User: The target is an EIIA 2 protein of the Bifidobacterium phosphoenolpyruvate-dependent sugar phosphotransferase system: MKRLMVWEPALAANDKHTLISSVAESLAQQGVVSFGEQDALVEALVAREDLGNTLIATNTAIPHATCPAVTEGAFVYVKLAEPLLDWSEGAAVDRFVFTVVPEQPSADDGEAVKRFFTSLADDAVLNVFSTGSQESVTQIFQ

The starting nanobody is: QVQLVESGGGLVQPGRSLRLSCAASGYTLRGEFVAWYRQAPGKQRELVASIWYGRDPDYADSVKGRFTISRDNGKNTVYLQMNSLKPEDTAVYYCNVAGSGYWGQGTQVTVSS

Backbone model:
């Protein structure tokens, strides 16, 4: 399971599609996404979010997808300098934990996803992801 | 729009069985990580069982061999079959889709001693 931290990135535009595309490109550079298949991951993340938004706090989302283009599971934490207003109606979202997995995740990837999702039932963990400093987020993003 | 509704709780004698249901509306449970939690009075919410697409279900040690989590995608519902109930299983049981902030209101299970 790979883990990336993206703190206040320079985005070409401050919108949902630009963020998702930037994350997919970063994952392709890490070898997580098959060369030339970044658009498949973008589509999977958008399609998943369209089934019901993934907000876990007023400013925090956990977008996720299973995608054949993904070769190894990955988490990507993103903190934006300016919130997105087009992620979900009525929300200004500046914190994201992206989770992407292959169609057949390894046992290690599956365990990491379970640990992450179940950790969010702990309000202290949720608060760090939603409001924590870069240092605090890095400490729990292991 | 999105709702999770737990049902199937009740008052039962030790050794009996209950089947809990978590029905979703406005949200598709297929492929999602769904978990049952329970919370007894004065205690923290604890994970009981979880199910995720393409993975074997997982259980807390205290319920292994007695509880079974399952999914019916056709009914958009996740179940918790609870066999050989004990007084220490008394709690409010919640389901959660761990890819969202969605929680049900819970269903009470009381196992009389």
């Amino acid at each position: 399971m790979k883990r990336l931290m993206v703190w206040e990135p320079a985005l070409a535009a401050n919108d949902k599609h630009t963020l998702i595309s930037s994350v997919a490109e970063s994952l392709a550079q890490q070898g997580v996404v098959s060369f030339g298949e970044q658009d498949a991951l973008v589509e999977a993340l958008v399609a998943r979010e369209d089934l019901g938004n993934t907000l876990i706090a007023t400013n925090t989302a956990i977008p996720h997808a299973t995608c054949p283009a993904v070769t190894e599971g990955a988490f990507v934490y993103v903190k934006l300098a300016e919130p997105l207003l087009d992620w979900s109606e009525g929300a200004a979202v500046d914190r994201f934990v992206f989770t992407v997995v292959p169609e057949q995740p390894s046992a290690d990837d599956g365990e990491a996803v379970k640990r992450f999702f179940t950790s969010l039932a702990d309000d202290a963990v949720l608060n760090v992801f939603s409001t924590g400093s870069q240092e605090s987020v890095t400490q729990i993003f292991q | 729009q999105v709702q999770l509704v737990e049902s199937g709780g009740g008052l039962v004698q030790p050794g009996r069985s209950l089947r809990l249901s978590c029905a979703a509306s406005g949200y598709t449970l297929r492929g999602e990580f769904v978990a049952w939690y329970r919370q007894a009075p004065g205690k923290q919410r604890e994970l009981v069982a979880s199910i995720w697409y393409g993975r074997d279900p997982d259980y807390a040690d205290s319920v292994k061999g007695r509880f079974t989590i399952s999914r019916d995608n056709g009914k958009n519902t996740v179940y918790l079959q609870m066999n050989s109930l004990k007084p220490e299983d008394t709690a409010v049981y919640y389901c959660n889709v761990a890819g969202s902030g969605y929680w049900g209101q819970g269903t009470q299970v009381t196992v009389s001693s």

Where do they meet?

Reply: The nanobody's CDR1 loop reaches target Arg48, His64 and Phe117. CDR2 lies against the target helix carrying Gly110 and Lys114, and CDR3 meets the target loop around Asn53. Numbering is sequential along each chain, and all mutations are in the nanobody. Every structure and effect on binding here is computed from a predicted model, not measured.

User: What happens with serine 50 to aspartate, tryptophan 52 to leucine and arginine 55 to leucine, all in CDR2?

Reply: Predicted binding is much weaker, so the starting design stays. The variant has no reliable placement. Trp52 originally covers target Val101, Pro105, Gly110 and Val113, and leucine may be too small for that patch, though the other mutations could also matter.

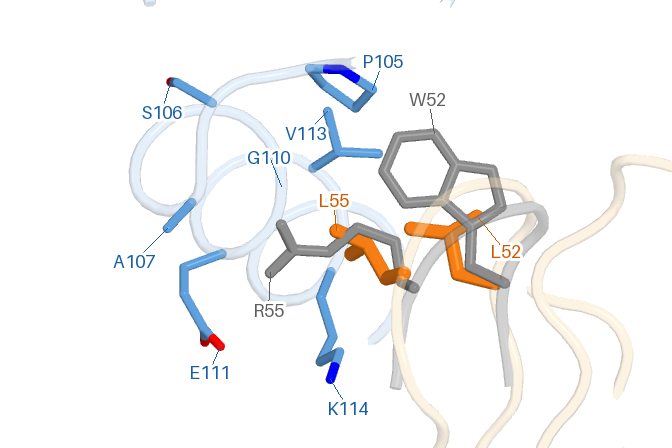
Tryptophan 52 to leucine and arginine 55 to leucine near target Pro105, Gly110 and Val113, with old side chains gray, new ones orange and target residues blue. Here and below, any dashes link polar atoms that lie close in one sampled model; the description keeps to bonds found in a majority of the models.

User: And tyrosine 27 to tryptophan, in CDR1?

Reply: It scores far below the starting design. Tyr27 hydrogen-bonds to target Arg48 and rests against it, Leu51 and Gly52. Tryptophan is bulkier and lacks the hydroxyl, which may be why no dependable complex emerges.

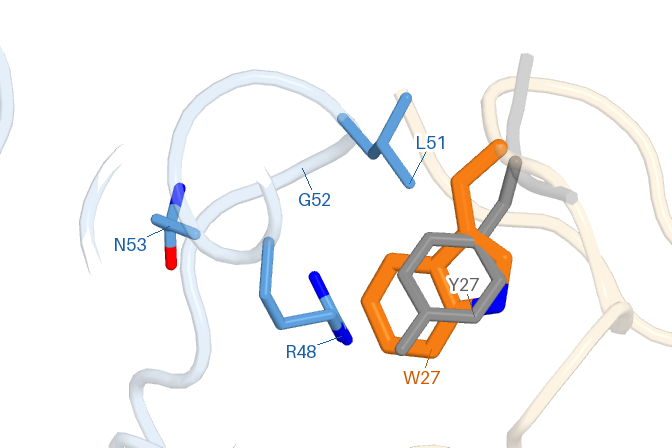
Tyrosine 27 to tryptophan beside target Arg48, Leu51 and Gly52.

User: What about glycine 31 to histidine, tryptophan 52 to tyrosine and serine 100 to phenylalanine?

Reply: This is a better predicted binder and becomes the best design so far. His31 reaches target Thr66, where glycine made no lasting contact. Tyr52 keeps target Gly110 and Val113, trading Val101 and Pro105 for Lys114. In CDR3, Phe100 lies against target Arg48, as aromatic rings often do with arginine. The whole nanobody also shifts, so no single mutation earns the credit.

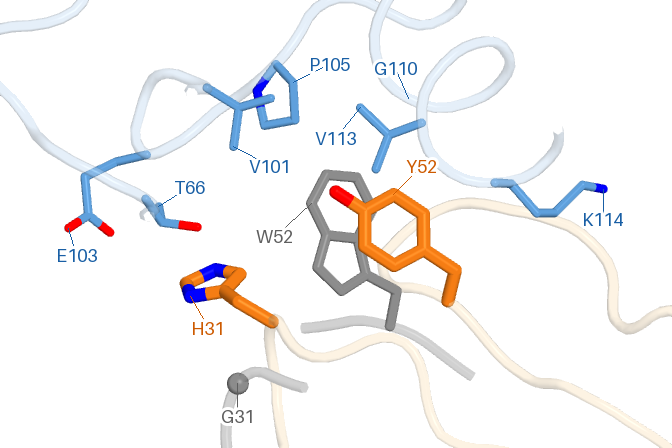
Tryptophan 52 to tyrosine and glycine 31 to histidine, with target Thr66, Gly110, Val113 and Lys114.

User: From there, histidine 31 to asparagine, arginine 55 to methionine and phenylalanine 100 to tyrosine?

Reply: The modelled interaction gets weaker. Asn31 lets go of target Thr66, and neutral Met55 cannot keep the arginine's salt bridge to target Glu111. Those losses seem to outweigh Tyr100's added contact with target Gly52.

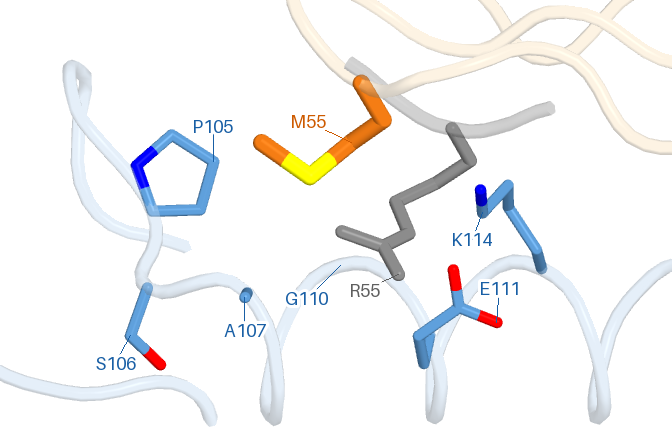
Arginine 55 to methionine near target Ala107, Glu111 and Lys114.

User: How do phenylalanine 33 to leucine, tyrosine 52 to methionine and arginine 55 to proline fare?

Reply: They are predicted to weaken binding greatly, leaving no credible pose. Phe33 sits on target Lys114, Phe117 and Thr118, with Tyr52 and Arg55 along the same helix. Removing both rings and a salt bridge probably strips away too much of that surface.

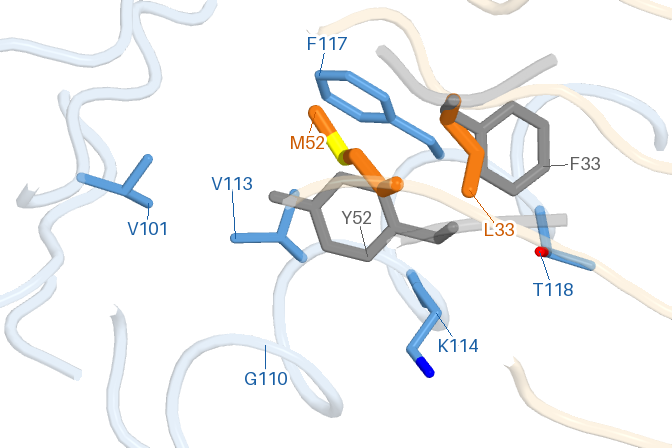
Tyrosine 52 to methionine and phenylalanine 33 to leucine, facing target Val113, Lys114 and Phe117.

User: What does glycine 99 to alanine do in CDR3?

Reply: It scores far below the best design so far. Gly99 forms a backbone hydrogen bond with target Thr54, whereas Ala99 only grazes target Arg48, Thr54 and His64. The loop may need glycine's flexibility or small size here.

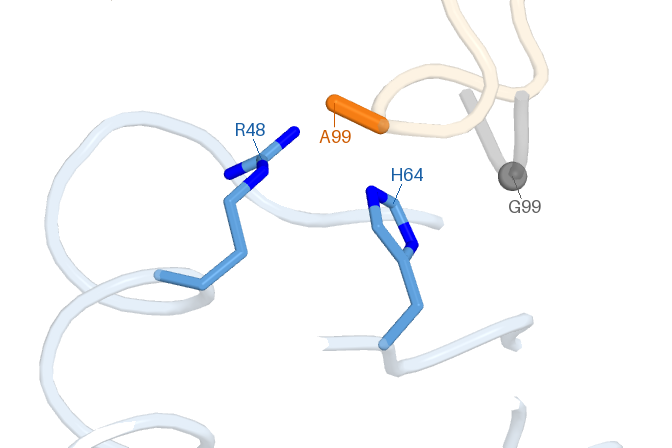
Glycine 99 to alanine near target Arg48 and His64.

User: Suppose we take histidine 31 to glycine, arginine 55 to aspartate and phenylalanine 100 to arginine?

Reply: That gives a poorer predicted binder. Arg100 hydrogen-bonds to the backbone of target Gly52 and Asn53, but Gly31 loses target Thr66. Asp55 gives up the arginine's contacts, including the salt bridge to target Glu111, whose negative charge it shares.

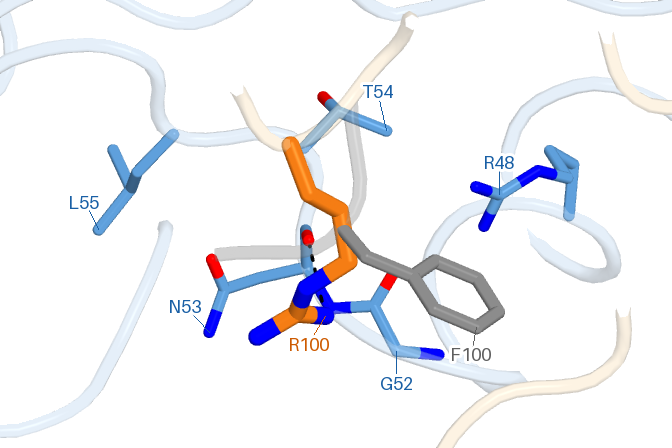
Phenylalanine 100 to arginine beside target Arg48, Gly52 and Asn53.

User: And tyrosine 52 to arginine, tyrosine 53 to valine and phenylalanine 100 to lysine?

Reply: Predicted binding is far weaker, and the model finds no convincing arrangement. Three rings disappear, from the target's Gly110 helix, Pro105 and Arg48 respectively. Positive charges arriving near target Lys114 and Arg48 could add repulsion.

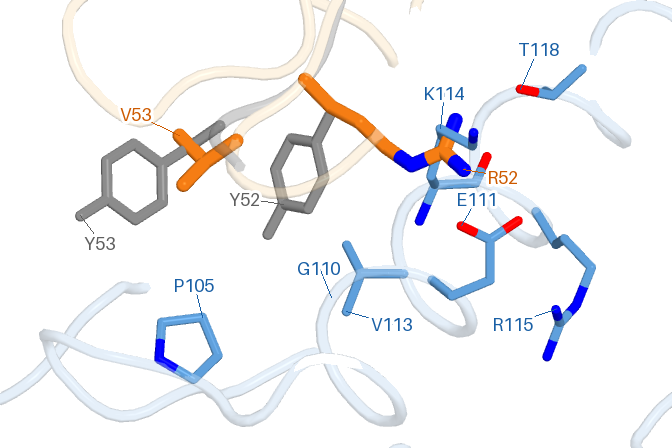
Tyrosine 52 to arginine and tyrosine 53 to valine near target Pro105, Val113 and Lys114.

User: What about tyrosine 53 to threonine, phenylalanine 100 to arginine and glycine 101 to leucine?

Reply: These are predicted to strengthen binding, and all three carry forward in the best design so far. The pose shifts, and Arg100 leaves the Arg48 side of the target to lie against target Ile56, Leu120 and Leu126. It hydrogen-bonds to the backbone of target Leu120 and Ala121 and forms a salt bridge with Asp123, using both its long hydrocarbon stem and its charged tip.

Leu101 settles on target Thr54, Thr53 keeps target Pro105, and the nanobody's Tyr102 gains a hydrogen bond to target Arg48. Arg100 sat elsewhere in the earlier trial, so its value probably depends on its neighbours.

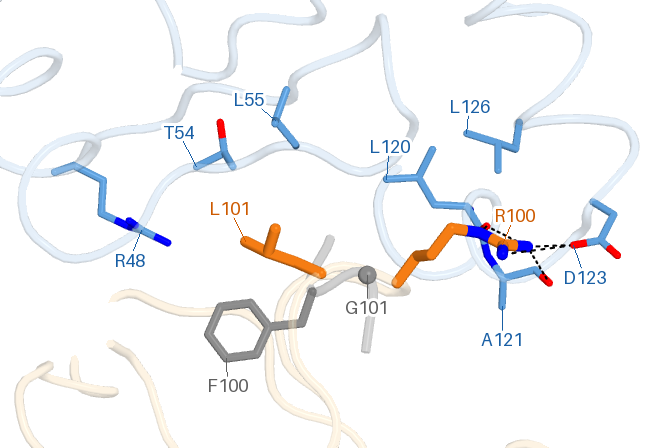
Phenylalanine 100 to arginine and glycine 101 to leucine, with target Thr54, Leu120, Asp123 and Leu126.

User: Now glutamate 32 to aspartate, leucine 101 to valine and tyrosine 102 to isoleucine?

Reply: The modelled interaction gets much weaker. Asp32 keeps the polar bonds to target Arg48 and His64 but stops nestling against His64, and Val101 moves from target Thr54 to Ile56. Ile102 loses the tyrosine's hydrogen bonds to target Arg48, Gly52 and Asn53, plausibly the largest cost, since its side chain cannot form any.

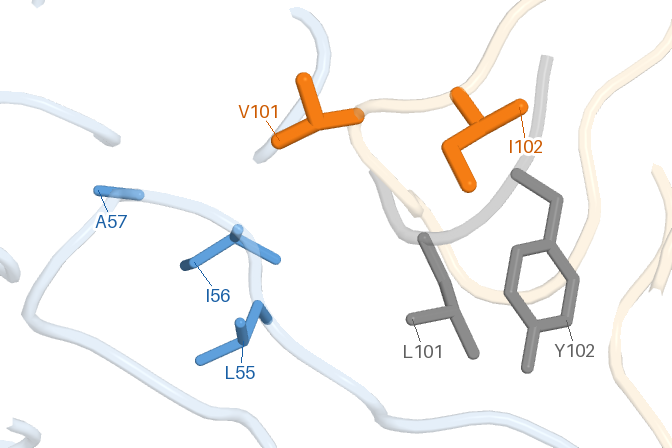
Leucine 101 to valine and tyrosine 102 to isoleucine near target Leu55 and Ile56.

User: How does tyrosine 27 to arginine do?

Reply: It is a far poorer predicted binder. A ring that hydrogen-bonds to target Arg48 gives way to a positive charge that likely repels it. The nanobody's Tyr102 loses its bond to that arginine too.

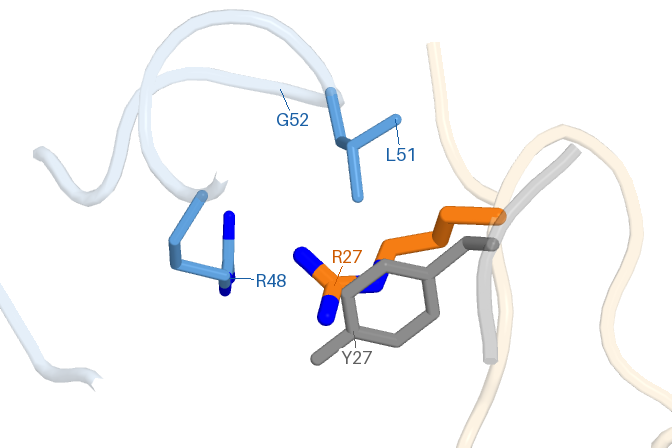
Tyrosine 27 to arginine beside target Arg48 and Leu51.

User: And aspartate 56 to serine, aspartate 58 to valine and leucine 101 to asparagine?

Reply: The variant scores far below the best design so far and has no trustworthy pose. Both aspartates engage target Lys114, Asp56 through a backbone hydrogen bond and Asp58 through a salt bridge that valine cannot make. Polar asparagine may also replace leucine poorly on target Thr54.

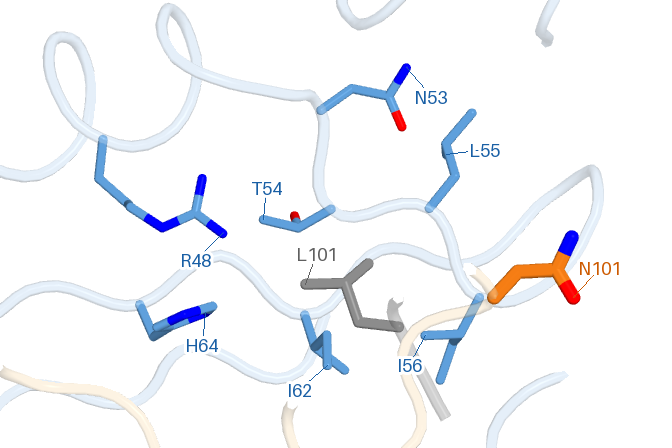
Leucine 101 to asparagine near target Thr54, Ile56 and Ile62.

User: What comes of histidine 31 to arginine, arginine 55 to asparagine and alanine 98 to tyrosine?

Reply: Predicted binding is about the same, and the mutations are not kept. Arg31 swaps target Thr66 for a salt bridge with Glu103, Asn55 bonds to the backbone of target Ala107, and Tyr98 adds target His64 to its Phe117 contact. However, the nanobody's Tyr27 and Glu32 lose their polar bonds to target Arg48, and Glu32 its bond to target His64, apparently cancelling the gains.

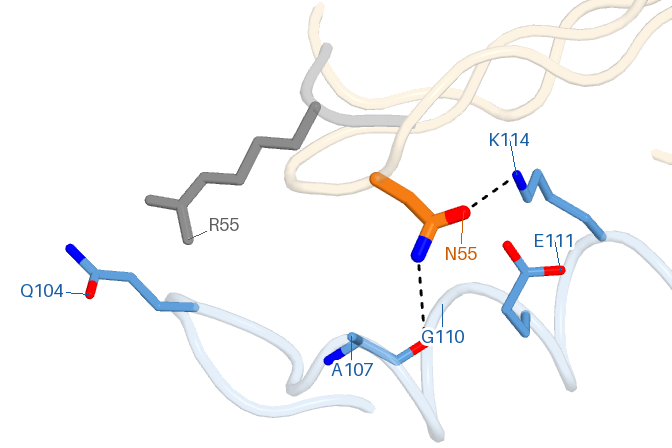
Arginine 55 to asparagine near target Ala107, Gly110 and Lys114.

User: What about arginine 30 to serine, histidine 31 to glycine and leucine 101 to isoleucine?

Reply: They are predicted to weaken binding. Ile101 keeps target Thr54 and adds Ile62, but CDR1 loses Arg30's salt bridge to target Glu103 and His31's contact with target Thr66. Both replacements are probably too short to reach.

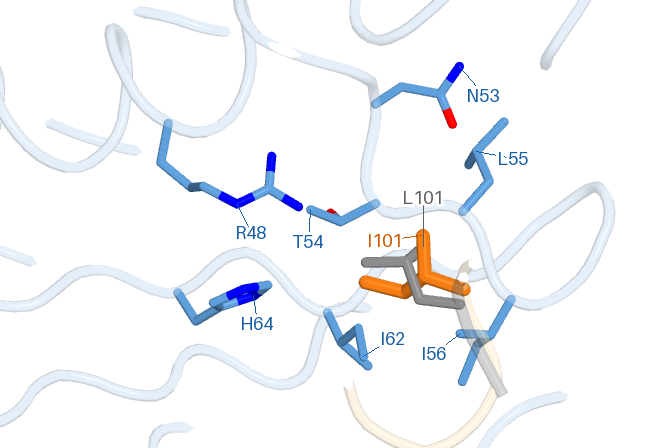
Leucine 101 to isoleucine with target Thr54 and Ile62.

User: And arginine 30 to tryptophan, proline 57 to tyrosine and leucine 101 to tryptophan?

Reply: Predicted binding is much weaker. Trp30 forfeits the salt bridge to target Glu103, and bulky Trp101 leaves target Thr54 for Gly52, Asn53 and Leu55. Tyr57 gains a backbone hydrogen bond to target Lys114, but the nanobody's Asp56 and Asp58 lose their bonds to that lysine. The added bulk seems not to repay the lost charge pairs.

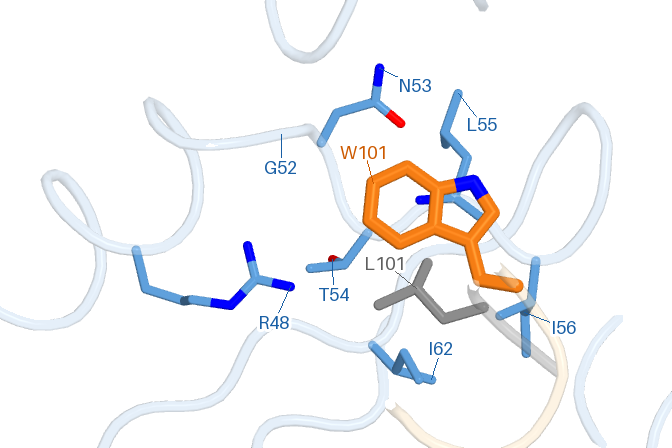
Leucine 101 to tryptophan beside target Gly52, Asn53, Thr54 and Leu55.

User: How about proline 57 to arginine, aspartate 58 to valine and glycine 99 to leucine?

Reply: This is a much poorer predicted binder, with no settled placement. Val58 again removes the salt bridge to target Lys114, and Arg57 brings a positive charge near it. Gly99 just brushes target Phe117, Leu120 and Ala121, where leucine may not fit.

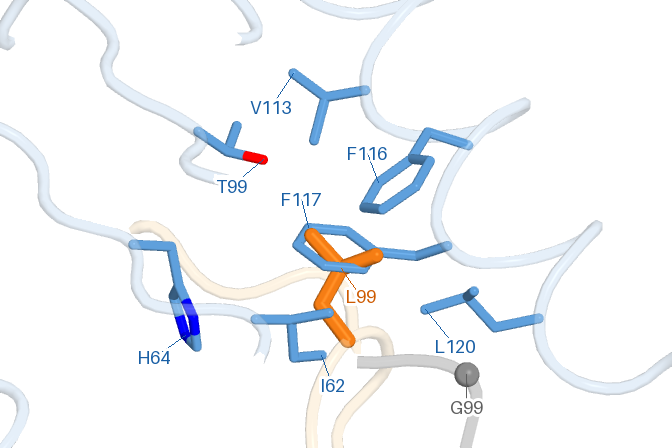
Glycine 99 to leucine near target Ile62, Phe117 and Leu120.

User: What does proline 57 to isoleucine do?

Reply: It scores above the best design so far and is kept. The contacts explain little: proline has no lasting partner, and Ile57 only skims target Lys114. The nanobody's Asp56 gains contact with target Gly110 and its Asp58 moves clear of like-charged target Glu111, while its Tyr52 and Asp56 lose contacts with target Lys114. Removing the rigid proline may let CDR2 settle differently.

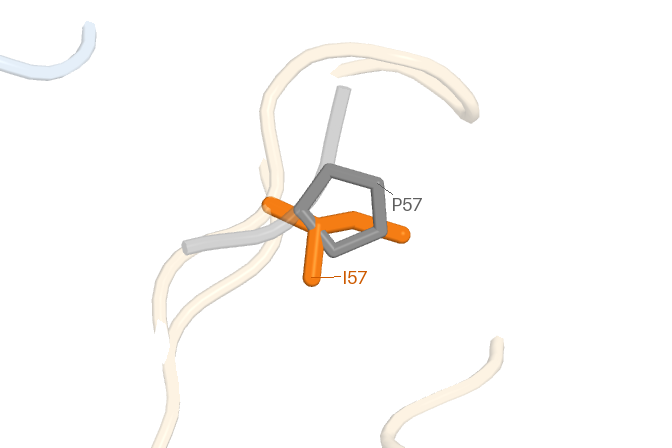
Proline 57 to isoleucine, with no target residue close enough to be drawn.

User: Which design is best overall?

Reply: That one, which scores far above the start and has a confidently predicted interface. It carries His31, Tyr52, Thr53, Ile57, Arg100 and Leu101: QVQLVESGGGLVQPGRSLRLSCAASGYTLRHEFVAWYRQAPGKQRELVASIYTGRDIDYADSVKGRFTISRDNGKNTVYLQMNSLKPEDTAVYYCNVAGRLYWGQGTQVTVSS

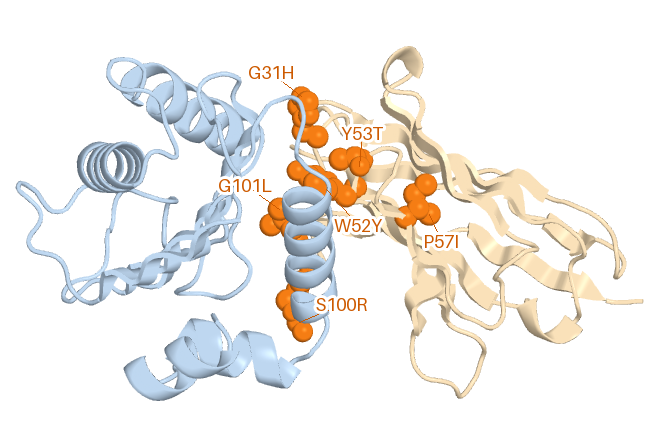
The whole final complex, with the target pale blue, the nanobody pale orange and side chains that differ from the start as orange spheres.

User: So what does this target want from a binder?

Reply: The predictions favor surrounding target Arg48 with hydrogen-bonding tyrosines at nanobody positions 27 and 102 and a glutamate at 32, which also engages target His64. Along the target helix from Gly110 to Phe117, they favor aromatic rings at nanobody positions 33 and 52, with Asp58 pairing with target Lys114. In CDR3, they favor Gly99, an arginine at 100 reaching target Asp123, and a medium-sized hydrophobic residue such as leucine at 101. The nanobody's His31 adds contact with target Thr66, and isoleucine is preferred to proline at 57.

They disfavor tryptophan or arginine at nanobody position 27 and a side chain at 99. Less certainly, since those mutations come in groups, they argue against removing the rings at 33, 52 and 102, neutralizing Asp58, or shrinking residue 31.